# Mutational analysis of a nanobody against PRTRC system protein C

The target is PRTRC system protein C from Acidithiobacillus; the chain shown may be one domain of it.

Target sequence: MSIQVQQMERIFKFNGVRLPDPNPQLDIDGVRDLYASQYPELASASMRTETVKDRLLVTFEKVIGHKG

Starting nanobody, numbered sequentially along the chain: QVQLQESGGGLVQAGGSLRLSCTASGRTDGIKVMGWFRQAPGKDREFVAAILWLIGVTDNAGSVKGRFTISRDNAKNTVYLQMNSLKPEDTAVYYCAAGEGLFGDEAEEYDYWGQGTQVTVSS

The predicted pose of the binder on its target:
């Protein structure tokens, strides 16, 4: 018997901009770490996830000390 | 300032292939993304493909997925677009673009633009 788990499409966002899913085999922490190589502010970003229809939306949020 | 120079355009038969190149010069140390847009007569400029400069992550417009491949050579500050299985609807001026910000599929997210190179696909 083979069980086919359909992997949910993942959408990544940072500052309102969609980032491509770089590797479906990476978990979302791995995706953040990969992107942090190019966007260092992502290294300490918090992550918010939500399911929208059949998709996982992952939003990276930079930790900001005070809203100015 | 950054200057982008495209090359490799031309006339090709449907089903054929072309490889576009774009070399960046000037103050290139801030470039984070490079990509390609195209504009057919009477249409708006359309996203084709982009690559994140350091980590090599790519994305393609749905209309060219499986046929076009973007790649880069960091040592030469050059991005390539390999276009296979070309169709007459791929006929357009192809523009190289570069940005210092986040990846985007909208022209306004790119800071620098080339002059464009014509690709014509005959049926």
């Amino acid at each position: 018997m083979s069980i086919q788990v359909q992997q949910m499409e993942r959408i990544f966002k940072f500052n309102g901009v969609r980032l491509p899913d770089p590797n479906p085999q990476l978990d979302i922490d791995g995706v953040r770490d990969l992107y942090a190589s190019q966007y260092p502010e992502l290294a300490s970003a918090s992550m918010r996830t939500e399911t929208v229809k059949d998709r996982l939306l992952v939003t990276f949020e930079k930790v900001i000390g005070h809203k100015g | 300032q950054v200057q982008l120079q495209e090359s490799g355009g031309g006339l090709v038969q449907a089903g054929g292939s072309l490889r576009l190149s774009c070399t960046a010069s000037g103050r290139t140390d801030g470039i984070k993304v490079m990509g390609w847009f195209r504009q057919a007569p009477g249409k708006d400029r359309e996203f084709v493909a982009a690559i994140l400069w350091l980590i090599g992550v790519t994305d393609n417009a749905g209309s060219v997925k499986g046929r076009f491949t973007i790649s880069r050579d960091n040592a030469k500050n050059t991005v390539y677009l390999q276009m296979n299985s070309l169709k007459p609807e791929d006929t357009a001026v192809y523009y190289c673009a570069a940005g210092e910000g986040l990846f985007g599929d909208e022209a306004e997210e790119y800071d620098y633009w080339g002059q464009g190179t014509q690709v014509t696909v005959s049926s």

The structures and outcomes described here are computed rather than measured: they are plausible predictions from a structural model, and remain unverified.

## 1. Lysine 32 to threonine, leucine 52 to phenylalanine

The first mutant combines lysine 32 to threonine in CDR1 with leucine 52 to phenylalanine in CDR2, and its predicted binding is weaker than that of the incumbent, here the starting design. In the incumbent, the backbone of binder Lys32 hydrogen-bonds to target Gln38 while its side chain lies against target Tyr39. Leu52 rests on target Tyr35 and Tyr39. The model offers no placement of the mutant that can be trusted, so the new contacts are unknown. One possible reason is that threonine, much shorter than lysine, covers less of Tyr39, but the pair does not show which mutation is responsible. The starting design is retained.

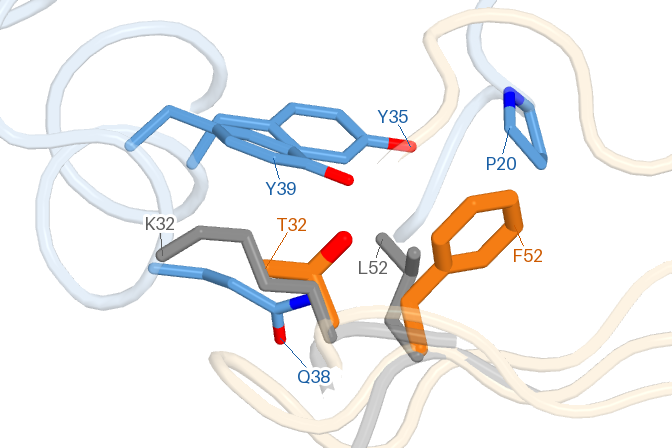
Close-up of lysine 32 to threonine and leucine 52 to phenylalanine, laid onto the earlier design's pose, with target Pro20, Tyr35, Gln38 and Tyr39; the old side chains are gray, the new ones orange and the target's residues blue. Each close-up shows one of several predicted models, with close polar atoms joined by dashes; some don't hold up in repeat predictions, and the text doesn't count them.

## 2. Leucine 102 to phenylalanine

Leucine 102 to phenylalanine, a single mutation in CDR3, leaves predicted binding essentially unchanged. Leu102 of the incumbent sits in a greasy part of the site, against target Phe14, Val17 and Tyr39. Phenylalanine keeps the side chain hydrophobic while making it larger and aromatic, which may be why little is lost. How the new ring sits is uncertain, since the modelled pose is not a confident one. With no clear gain, the mutation is not carried forward.

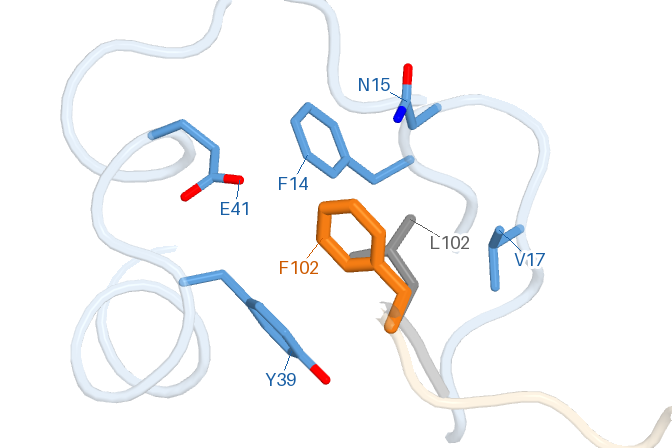
Close-up of leucine 102 to phenylalanine, with target Phe14, Asn15, Val17, Tyr39 and Glu41.

## 3. Leucine 52 to aspartate, leucine 54 to glycine

With leucine 52 to aspartate and leucine 54 to glycine, both in CDR2, the mutant is less likely to bind than the incumbent, by the model. Leu52 lies against target Tyr35 and Tyr39, and Leu54 covers target Gln38 while its backbone hydrogen-bonds to that same residue. The mutant's own contacts cannot be read with confidence. The result is consistent with a loss of hydrophobic surface, as aspartate brings a negative charge and glycine has no side chain at all. The two effects are not separated, and the starting design stays.

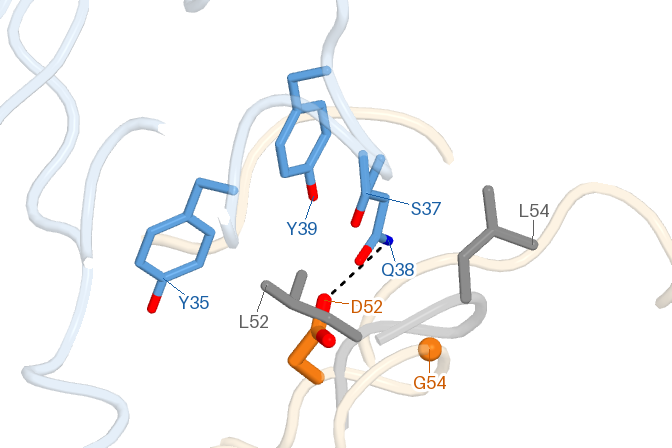
Close-up of leucine 52 to aspartate and leucine 54 to glycine, with target Tyr35, Ser37, Gln38 and Tyr39.

## 4. Leucine 54 to isoleucine, glutamate 109 to serine

Leucine 54 to isoleucine in CDR2 and glutamate 109 to serine in CDR3 together give a mutant that is superior to the incumbent by the score. Ile54 preserves what Leu54 does, covering target Gln38 and keeping the backbone hydrogen bond to it. Glu109 makes only slight contact with target Val17, and Ser109 has no lasting contact with the target. Removing a charge from beside a hydrophobic valine may help a little, but the contacts barely change and do not account for the gain. Neither mutation can be credited alone. Both are carried forward in the new incumbent.

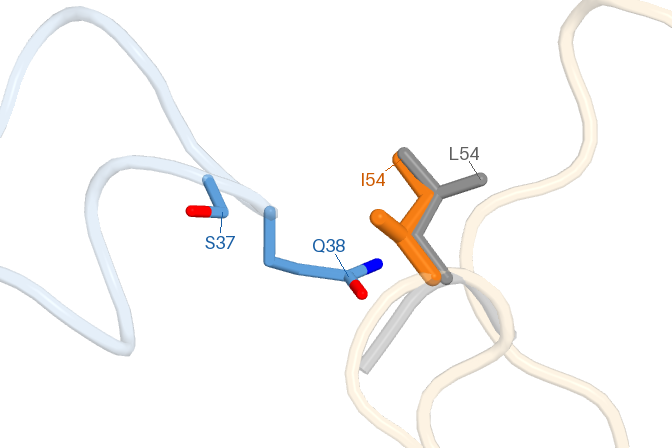
Close-up of leucine 54 to isoleucine, with target Ser37 and Gln38.

## 5. Valine 33 to isoleucine, leucine 102 to phenylalanine

Here valine 33 to isoleucine in CDR1 joins leucine 102 to phenylalanine in CDR3, and predicted binding is improved. Val33 has no lasting contact with the target, whereas Ile33 just grazes target Gln38 and Tyr39. At position 102, leucine lies against target Phe14, Val17 and Tyr39; phenylalanine keeps all of these and extends to Leu19 and Leu42. The larger aromatic side chain plausibly covers more of this hydrophobic surface. Even so, the same change at 102 made little difference alone in the starting design, so the gain cannot be assigned to it, nor to isoleucine 33. The incumbent now carries both.

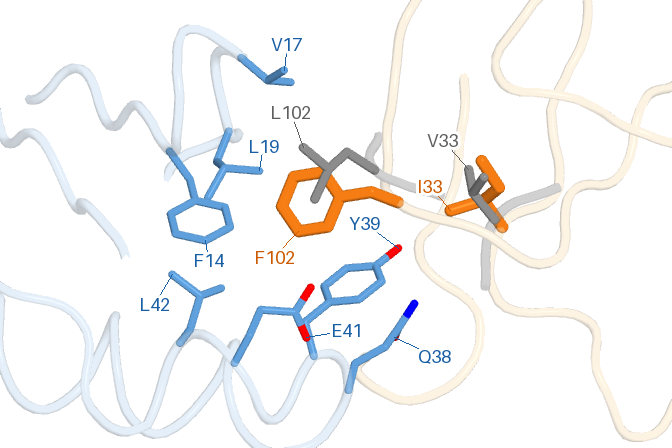
Close-up of valine 33 to isoleucine and leucine 102 to phenylalanine, with target Phe14, Val17, Leu19, Gln38, Tyr39, Glu41 and Leu42.

## 6. Leucine 52 to phenylalanine

Leucine 52 to phenylalanine, now made without any change at Lys32, yields a mutant that is more likely to bind than the incumbent, by the model. In this incumbent, Leu52 rests on target Tyr35 and Gln38. Phe52 keeps both and also reaches Leu19, Pro20 and Tyr39, while binder Lys32 gains contact with Tyr39. A broad aromatic ring seems well suited to a patch made of tyrosines, a proline and a leucine. Because this is a single mutation, the predicted gain belongs to it, at least in this background. The contrast with the first mutant casts suspicion on threonine 32, although the two backgrounds differ. Phenylalanine 52 is carried forward.

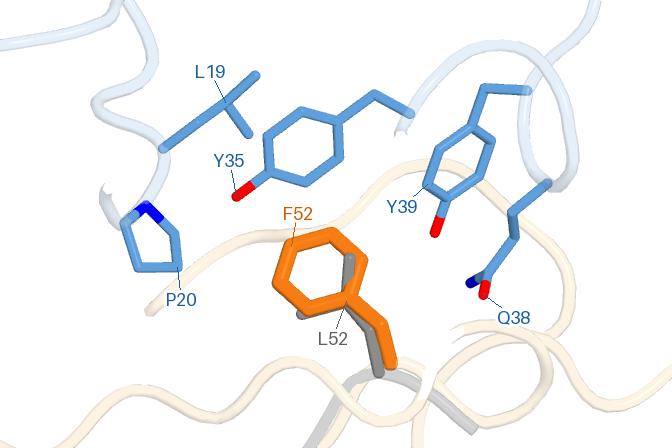
Close-up of leucine 52 to phenylalanine, with target Leu19, Pro20, Tyr35, Gln38 and Tyr39.

## 7. Aspartate 59 to threonine, glycine 99 to leucine, aspartate 105 to glutamate, aspartate 111 to glutamine

This mutant changes aspartate 59 to threonine in CDR2 and, in CDR3, glycine 99 to leucine, aspartate 105 to glutamate and aspartate 111 to glutamine; its predicted binding is stronger than the incumbent's. Asp59 forms a salt bridge with target Arg18 and lies against target Pro20. Thr59 gives up the salt bridge but stays on the proline. The three CDR3 positions have no lasting contact with the target before or after, and binder Phe102 loses its contact with target Leu42. The contacts therefore do not explain the improvement: on their own they would suggest a loss. The result belongs to the set as a whole, and all four mutations enter the incumbent.

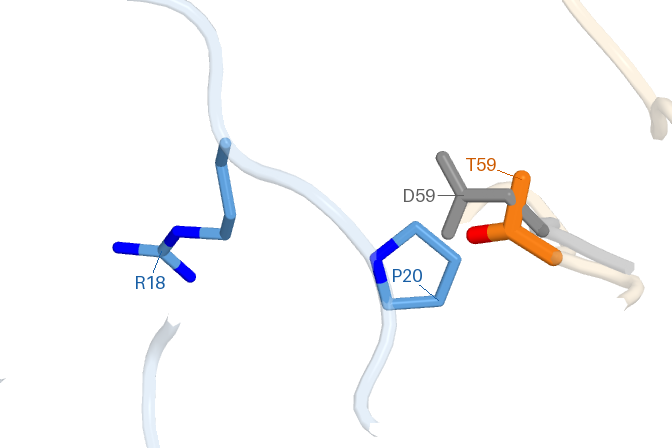
Close-up of aspartate 59 to threonine, with target Arg18 and Pro20.

## 8. Tryptophan 53 to threonine, isoleucine 54 to lysine, threonine 59 to glutamine, phenylalanine 102 to glutamine

Tryptophan 53 to threonine, isoleucine 54 to lysine and threonine 59 to glutamine in CDR2, taken with phenylalanine 102 to glutamine in CDR3, make a mutant far inferior to the incumbent by the score. Trp53 has only a slight contact with target Gln38, but Ile54 covers that residue and hydrogen-bonds to it through its backbone. Thr59 lies on target Pro20, and Phe102 on Phe14, Leu19 and Tyr39. No reliable pose emerges for the mutant. A likely contributor is the polar glutamine at 102, which faces largely hydrophobic target residues, though the blame may be shared. The incumbent is unchanged.

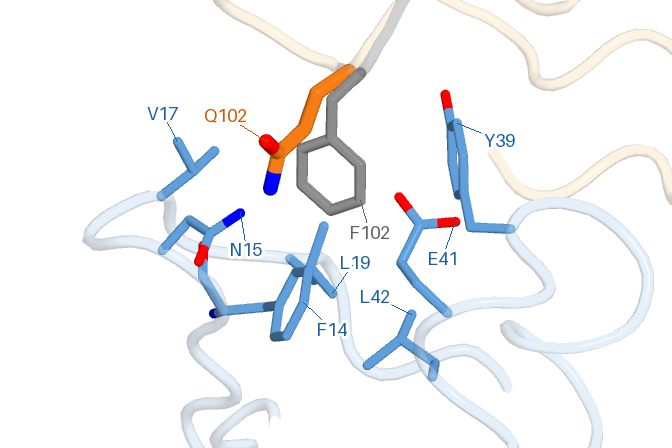
Close-up of phenylalanine 102 to glutamine, laid onto the earlier design's pose, with target Phe14, Asn15, Val17, Leu19, Tyr39, Glu41 and Leu42.

## 9. Threonine 58 to proline

For threonine 58 to proline, in CDR2, predicted binding is about the same as the incumbent's. Thr58 only brushes target Pro20, and Pro58 does likewise. A side chain at the margin of the interface probably has little influence on the score, whichever of these two residues it is. The mutation is not kept.

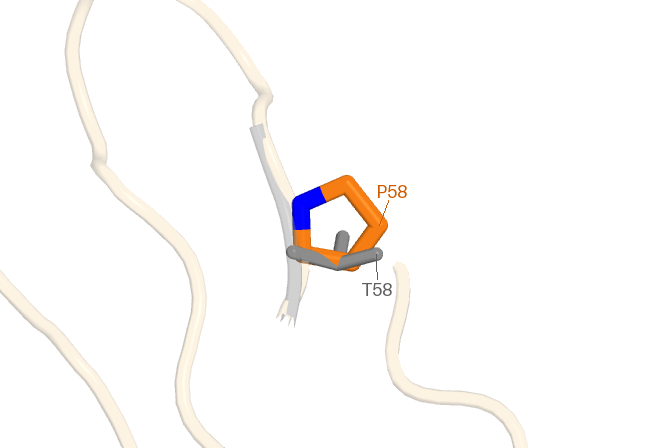
Close-up of threonine 58 to proline, where no target residue is close enough to be drawn.

## 10. Lysine 32 to asparagine, phenylalanine 102 to tryptophan

Combining lysine 32 to asparagine in CDR1 with phenylalanine 102 to tryptophan in CDR3 leaves a mutant much less likely to bind than the incumbent, by the model. Lys32 contributes a backbone hydrogen bond to target Gln38 and a side chain lying along Tyr39. Phe102 is set against target Phe14, Leu19 and Tyr39. What replaces these contacts is unclear, because the mutant's pose is unreliable. Asparagine is shorter than lysine and may reach Tyr39 less well, but this pair alone cannot divide the loss between the two positions. The incumbent stands.

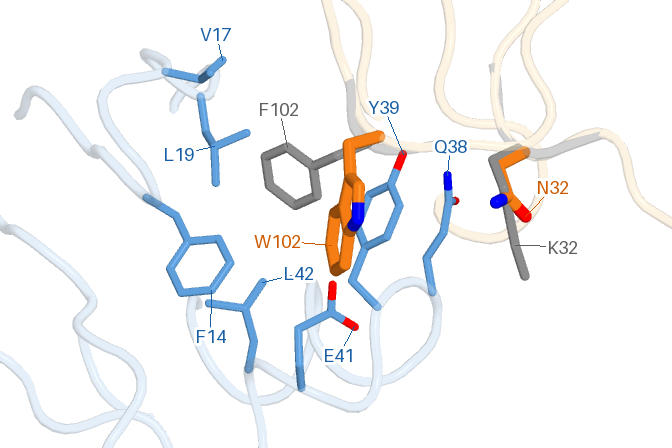
Close-up of lysine 32 to asparagine and phenylalanine 102 to tryptophan, laid onto the earlier design's pose, with target Phe14, Val17, Leu19, Gln38, Tyr39, Glu41 and Leu42.

## 11. Phenylalanine 52 to arginine, phenylalanine 103 to leucine

Phenylalanine 52 to arginine in CDR2, paired with phenylalanine 103 to leucine in CDR3, reduces predicted binding severely. Phe52 spans target Leu19, Pro20, Tyr35, Gln38 and Tyr39. Phe103 lies against target Val17 and Leu19, and its backbone hydrogen-bonds to Tyr39. The mutant has no dependable pose from which to read new contacts. Arginine's positive charge is probably a poor replacement for an aromatic ring on this mostly hydrophobic patch, but leucine 103 may also contribute. Neither mutation is carried forward.

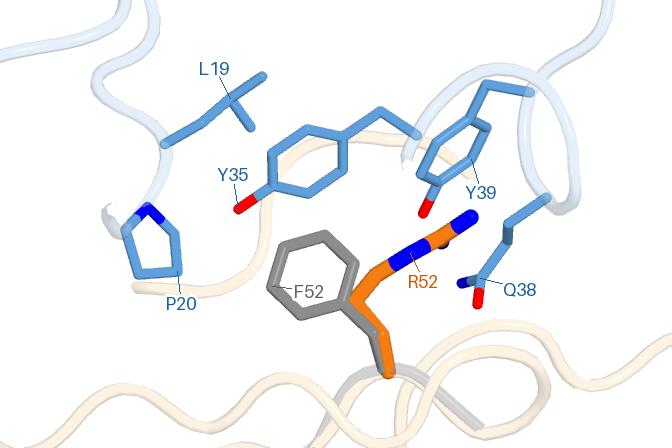
Close-up of phenylalanine 52 to arginine, laid onto the earlier design's pose, with target Leu19, Pro20, Tyr35, Gln38 and Tyr39.

## 12. Phenylalanine 52 to methionine, glycine 101 to methionine, phenylalanine 102 to lysine, phenylalanine 103 to glutamate

This mutant takes phenylalanine 52 to methionine in CDR2 and, in CDR3, glycine 101 to methionine, phenylalanine 102 to lysine and phenylalanine 103 to glutamate; by the score it is far inferior to the incumbent. The changes affect much of the interface at once: the aromatic cover supplied by Phe52, the backbone hydrogen bond from Gly101 to target Tyr39, and the paired phenylalanines lying over target Phe14, Val17, Leu19 and Tyr39. The model cannot place the result with confidence. Charged side chains at 102 and 103 are likely to suit that hydrophobic surface badly, while the share due to either methionine stays unknown. The incumbent remains.

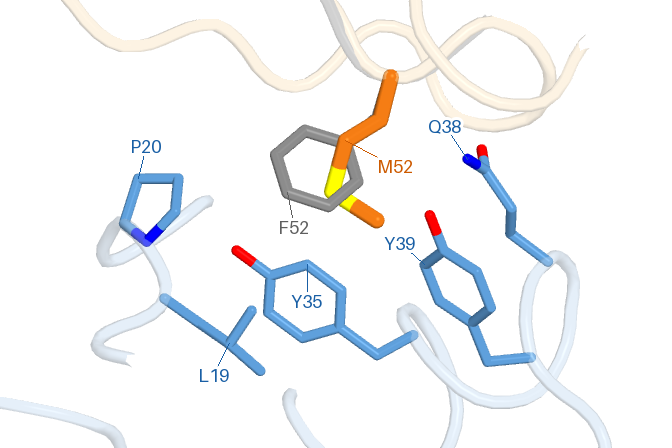
Close-up of phenylalanine 52 to methionine, laid onto the earlier design's pose, with target Leu19, Pro20, Tyr35, Gln38 and Tyr39.

## 13. Isoleucine 55 to tyrosine, phenylalanine 103 to leucine

When isoleucine 55 to tyrosine in CDR2 accompanies phenylalanine 103 to leucine in CDR3, predicted binding is much weaker. Ile55 lies against target Leu34 and Tyr35 and makes a backbone hydrogen bond to Gln38. Phe103 covers Val17 and Leu19, with its own backbone bond to Tyr39. None of these contacts can be traced confidently in the mutant. Tyrosine is bulkier and more polar than isoleucine and may be harder to accommodate beside Leu34, yet the change at 103 prevents a firm assignment. The incumbent is kept.

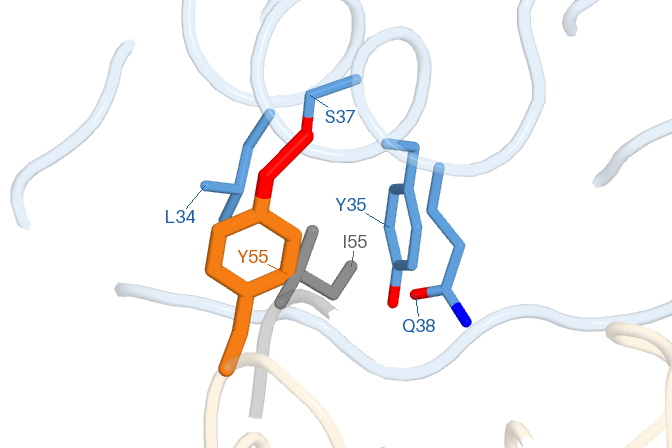
Close-up of isoleucine 55 to tyrosine, with target Leu34, Tyr35, Ser37 and Gln38.

## 14. Phenylalanine 52 to tyrosine, phenylalanine 102 to leucine

Phenylalanine 52 to tyrosine in CDR2 and phenylalanine 102 to leucine in CDR3 produce a mutant far less likely to bind than the incumbent, by the model. Tyr52 retains target Pro20, Tyr35, Gln38 and Tyr39 but loses Leu19. Leu102 also gives up Leu19, while keeping Phe14 and Tyr39 and touching Asn15 and Val17. Elsewhere, binder Thr59 leaves Pro20, and Phe103 loses both Val17 and its backbone hydrogen bond to Tyr39. The added polarity of tyrosine may disfavor contact with Leu19, but the damage extends beyond the mutated positions and cannot be divided between them. Neither change is retained.

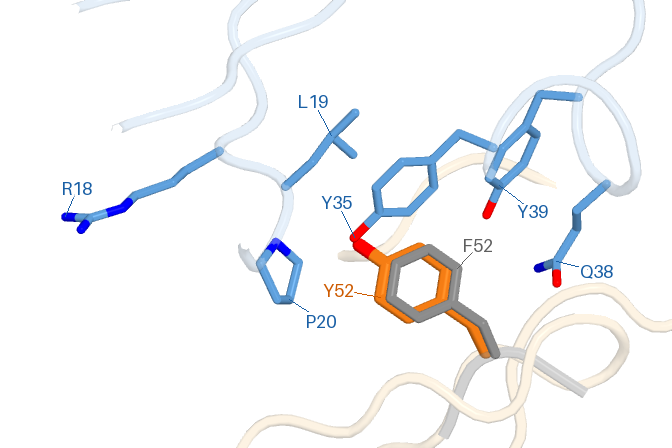
Close-up of phenylalanine 52 to tyrosine, with target Arg18, Leu19, Pro20, Tyr35, Gln38 and Tyr39.

## 15. Phenylalanine 102 to tryptophan

Phenylalanine 102 to tryptophan, tested here alone, gives weaker predicted binding than the incumbent. Phe102 lies against target Phe14, Leu19 and Tyr39. Trp102 keeps Phe14 and Tyr39, loses Leu19, and gains Glu41 and Leu42, including a hydrogen bond to Glu41. The new contacts evidently do not compensate in the model's judgment; tryptophan may simply be too large here, though the contacts do not prove it. The drop is smaller than when asparagine 32 is also present, which suggests that losing Lys32 carries a cost of its own. Phenylalanine 102 stays.

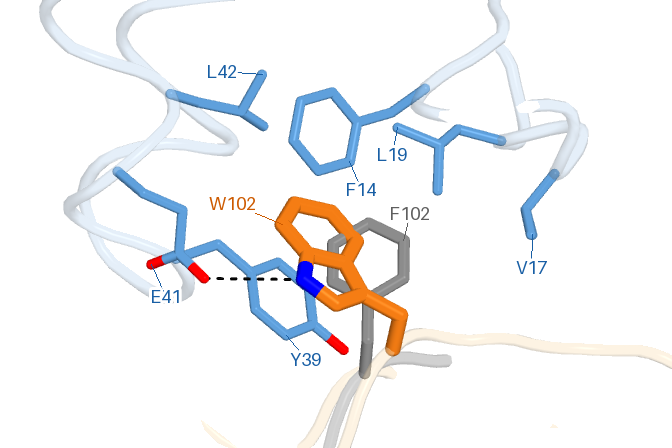
Close-up of phenylalanine 102 to tryptophan, with target Phe14, Val17, Leu19, Tyr39, Glu41 and Leu42.

## 16. Isoleucine 55 to leucine, phenylalanine 102 to threonine

Isoleucine 55 to leucine in CDR2, made alongside phenylalanine 102 to threonine in CDR3, lowers predicted binding by a large margin. Ile55 contacts target Leu34 and Tyr35 and holds Gln38 through its backbone, while Phe102 covers Phe14, Leu19 and Tyr39. The model gives no trustworthy view of either replacement. Threonine is small and partly polar, so it probably covers the hydrophobic surface near Phe14 poorly. Leucine 55 is a milder change, but its effect is not isolated. The incumbent is unaltered.

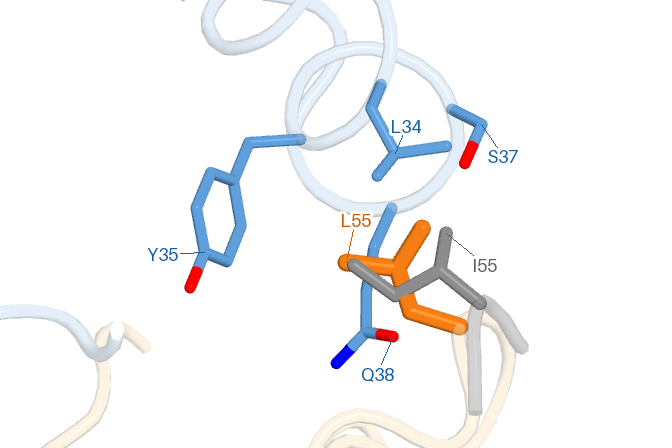
Close-up of isoleucine 55 to leucine, with target Leu34, Tyr35, Ser37 and Gln38.

## 17. Phenylalanine 52 to histidine, isoleucine 54 to valine, phenylalanine 102 to leucine, alanine 107 to glutamate

Phenylalanine 52 to histidine and isoleucine 54 to valine in CDR2, with phenylalanine 102 to leucine and alanine 107 to glutamate in CDR3, form a mutant far inferior to the incumbent by the score. His52 keeps target Gln38 and Tyr39 and adds a hydrogen bond to Tyr39, but loses Leu19, Pro20 and Tyr35. Val54 still covers Gln38 without the backbone hydrogen bond. Leu102 exchanges Leu19 for Val17, and position 107 has no lasting target contact in either form. Around them, Lys32 loses its contact with Tyr39 and Ile55 its backbone bond to Gln38. Histidine, smaller and more polar than phenylalanine, may be less able to cover the patch, but four mutations share the result. None is kept.

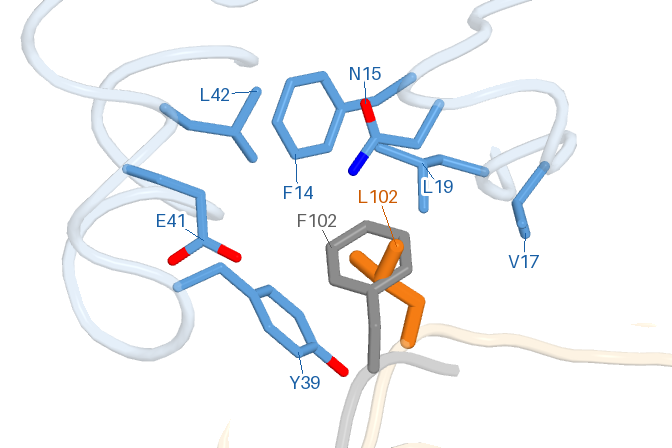
Close-up of phenylalanine 102 to leucine, with target Phe14, Asn15, Val17, Leu19, Tyr39, Glu41 and Leu42.

## 18. Isoleucine 33 to tyrosine, isoleucine 54 to tyrosine

Isoleucine 33 to tyrosine in CDR1 and isoleucine 54 to tyrosine in CDR2 together make binding much less likely, by the model. Ile33 only skims target Gln38 and Tyr39, whereas Ile54 covers Gln38 and hydrogen-bonds to it through its backbone. The pose of the mutant is too uncertain to show what survives. Two bulkier, more polar side chains may crowd the area around Gln38, but their effects are not separated. The incumbent is not replaced.

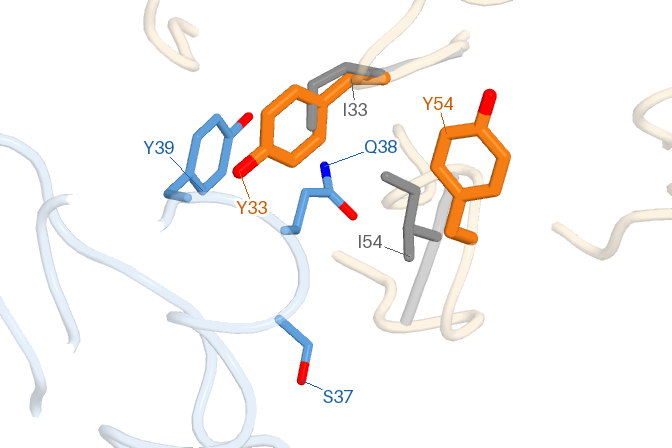
Close-up of isoleucine 33 to tyrosine and isoleucine 54 to tyrosine, laid onto the earlier design's pose, with target Ser37, Gln38 and Tyr39.

## The best design

The best design overall is the mutant of section 7. Relative to the start it carries isoleucine 33, phenylalanine 52, isoleucine 54, threonine 59, leucine 99, phenylalanine 102, glutamate 105, serine 109 and glutamine 111. Its predicted binding is far stronger than that of the starting design, and its modelled interface is held with moderate confidence.

Final sequence: QVQLQESGGGLVQAGGSLRLSCTASGRTDGIKIMGWFRQAPGKDREFVAAIFWIIGVTTNAGSVKGRFTISRDNAKNTVYLQMNSLKPEDTAVYYCAALEGFFGEEAESYQYWGQGTQVTVSS

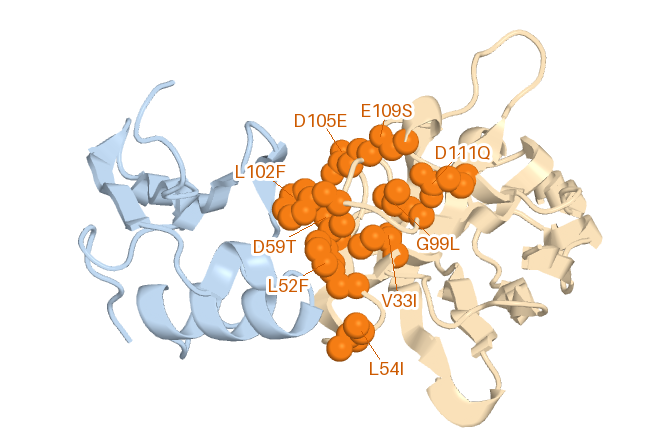
The whole final complex, with the target pale blue, the binder pale orange and the side chains that differ from the start shown as orange spheres.

## What this target wants from a binder

The predictions favor a hydrophobic, partly aromatic surface anchored by backbone hydrogen bonds to target Gln38 and Tyr39. The clearest lesson is at position 52, where phenylalanine improves on leucine as a single mutation, spanning Leu19, Pro20, Tyr35, Gln38 and Tyr39. Aspartate, arginine, methionine, tyrosine and histidine all appear there in weaker mutants, though always with other changes.

Position 102 favors a hydrophobic side chain of moderate size against Phe14 and Tyr39. Phenylalanine and leucine score alike in the starting design, and tryptophan alone is inferior to phenylalanine in the later one. Glutamine, lysine and threonine occur only in much weaker combinations, so polarity here is best treated as a probable liability.

Around Gln38, the model favors keeping Lys32, Ile54 and Ile55. Both replacements of Lys32 accompany weaker prediction, and comparison with related mutants points to a real contribution from the lysine. Isoleucine 54 arrives in an improved pair, while glycine, lysine, valine and tyrosine there, like tyrosine or leucine at 55, are tested only in company. Phe103 and Gly101 also merit caution: each supplies a backbone hydrogen bond to Tyr39, and every mutant that alters them is much weaker, though never through that change alone.

At the edge, Val57 lies on Pro20 and Pro22 but is never varied. Threonine 59 keeps contact with Pro20, and its salt-bridging predecessor, aspartate, is evidently not essential to a good score. Position 58 tolerates threonine or proline. Overall, the predictions advise against placing charge or strong polarity in the central patch, and against assuming that an added hydrogen bond repays lost hydrophobic cover.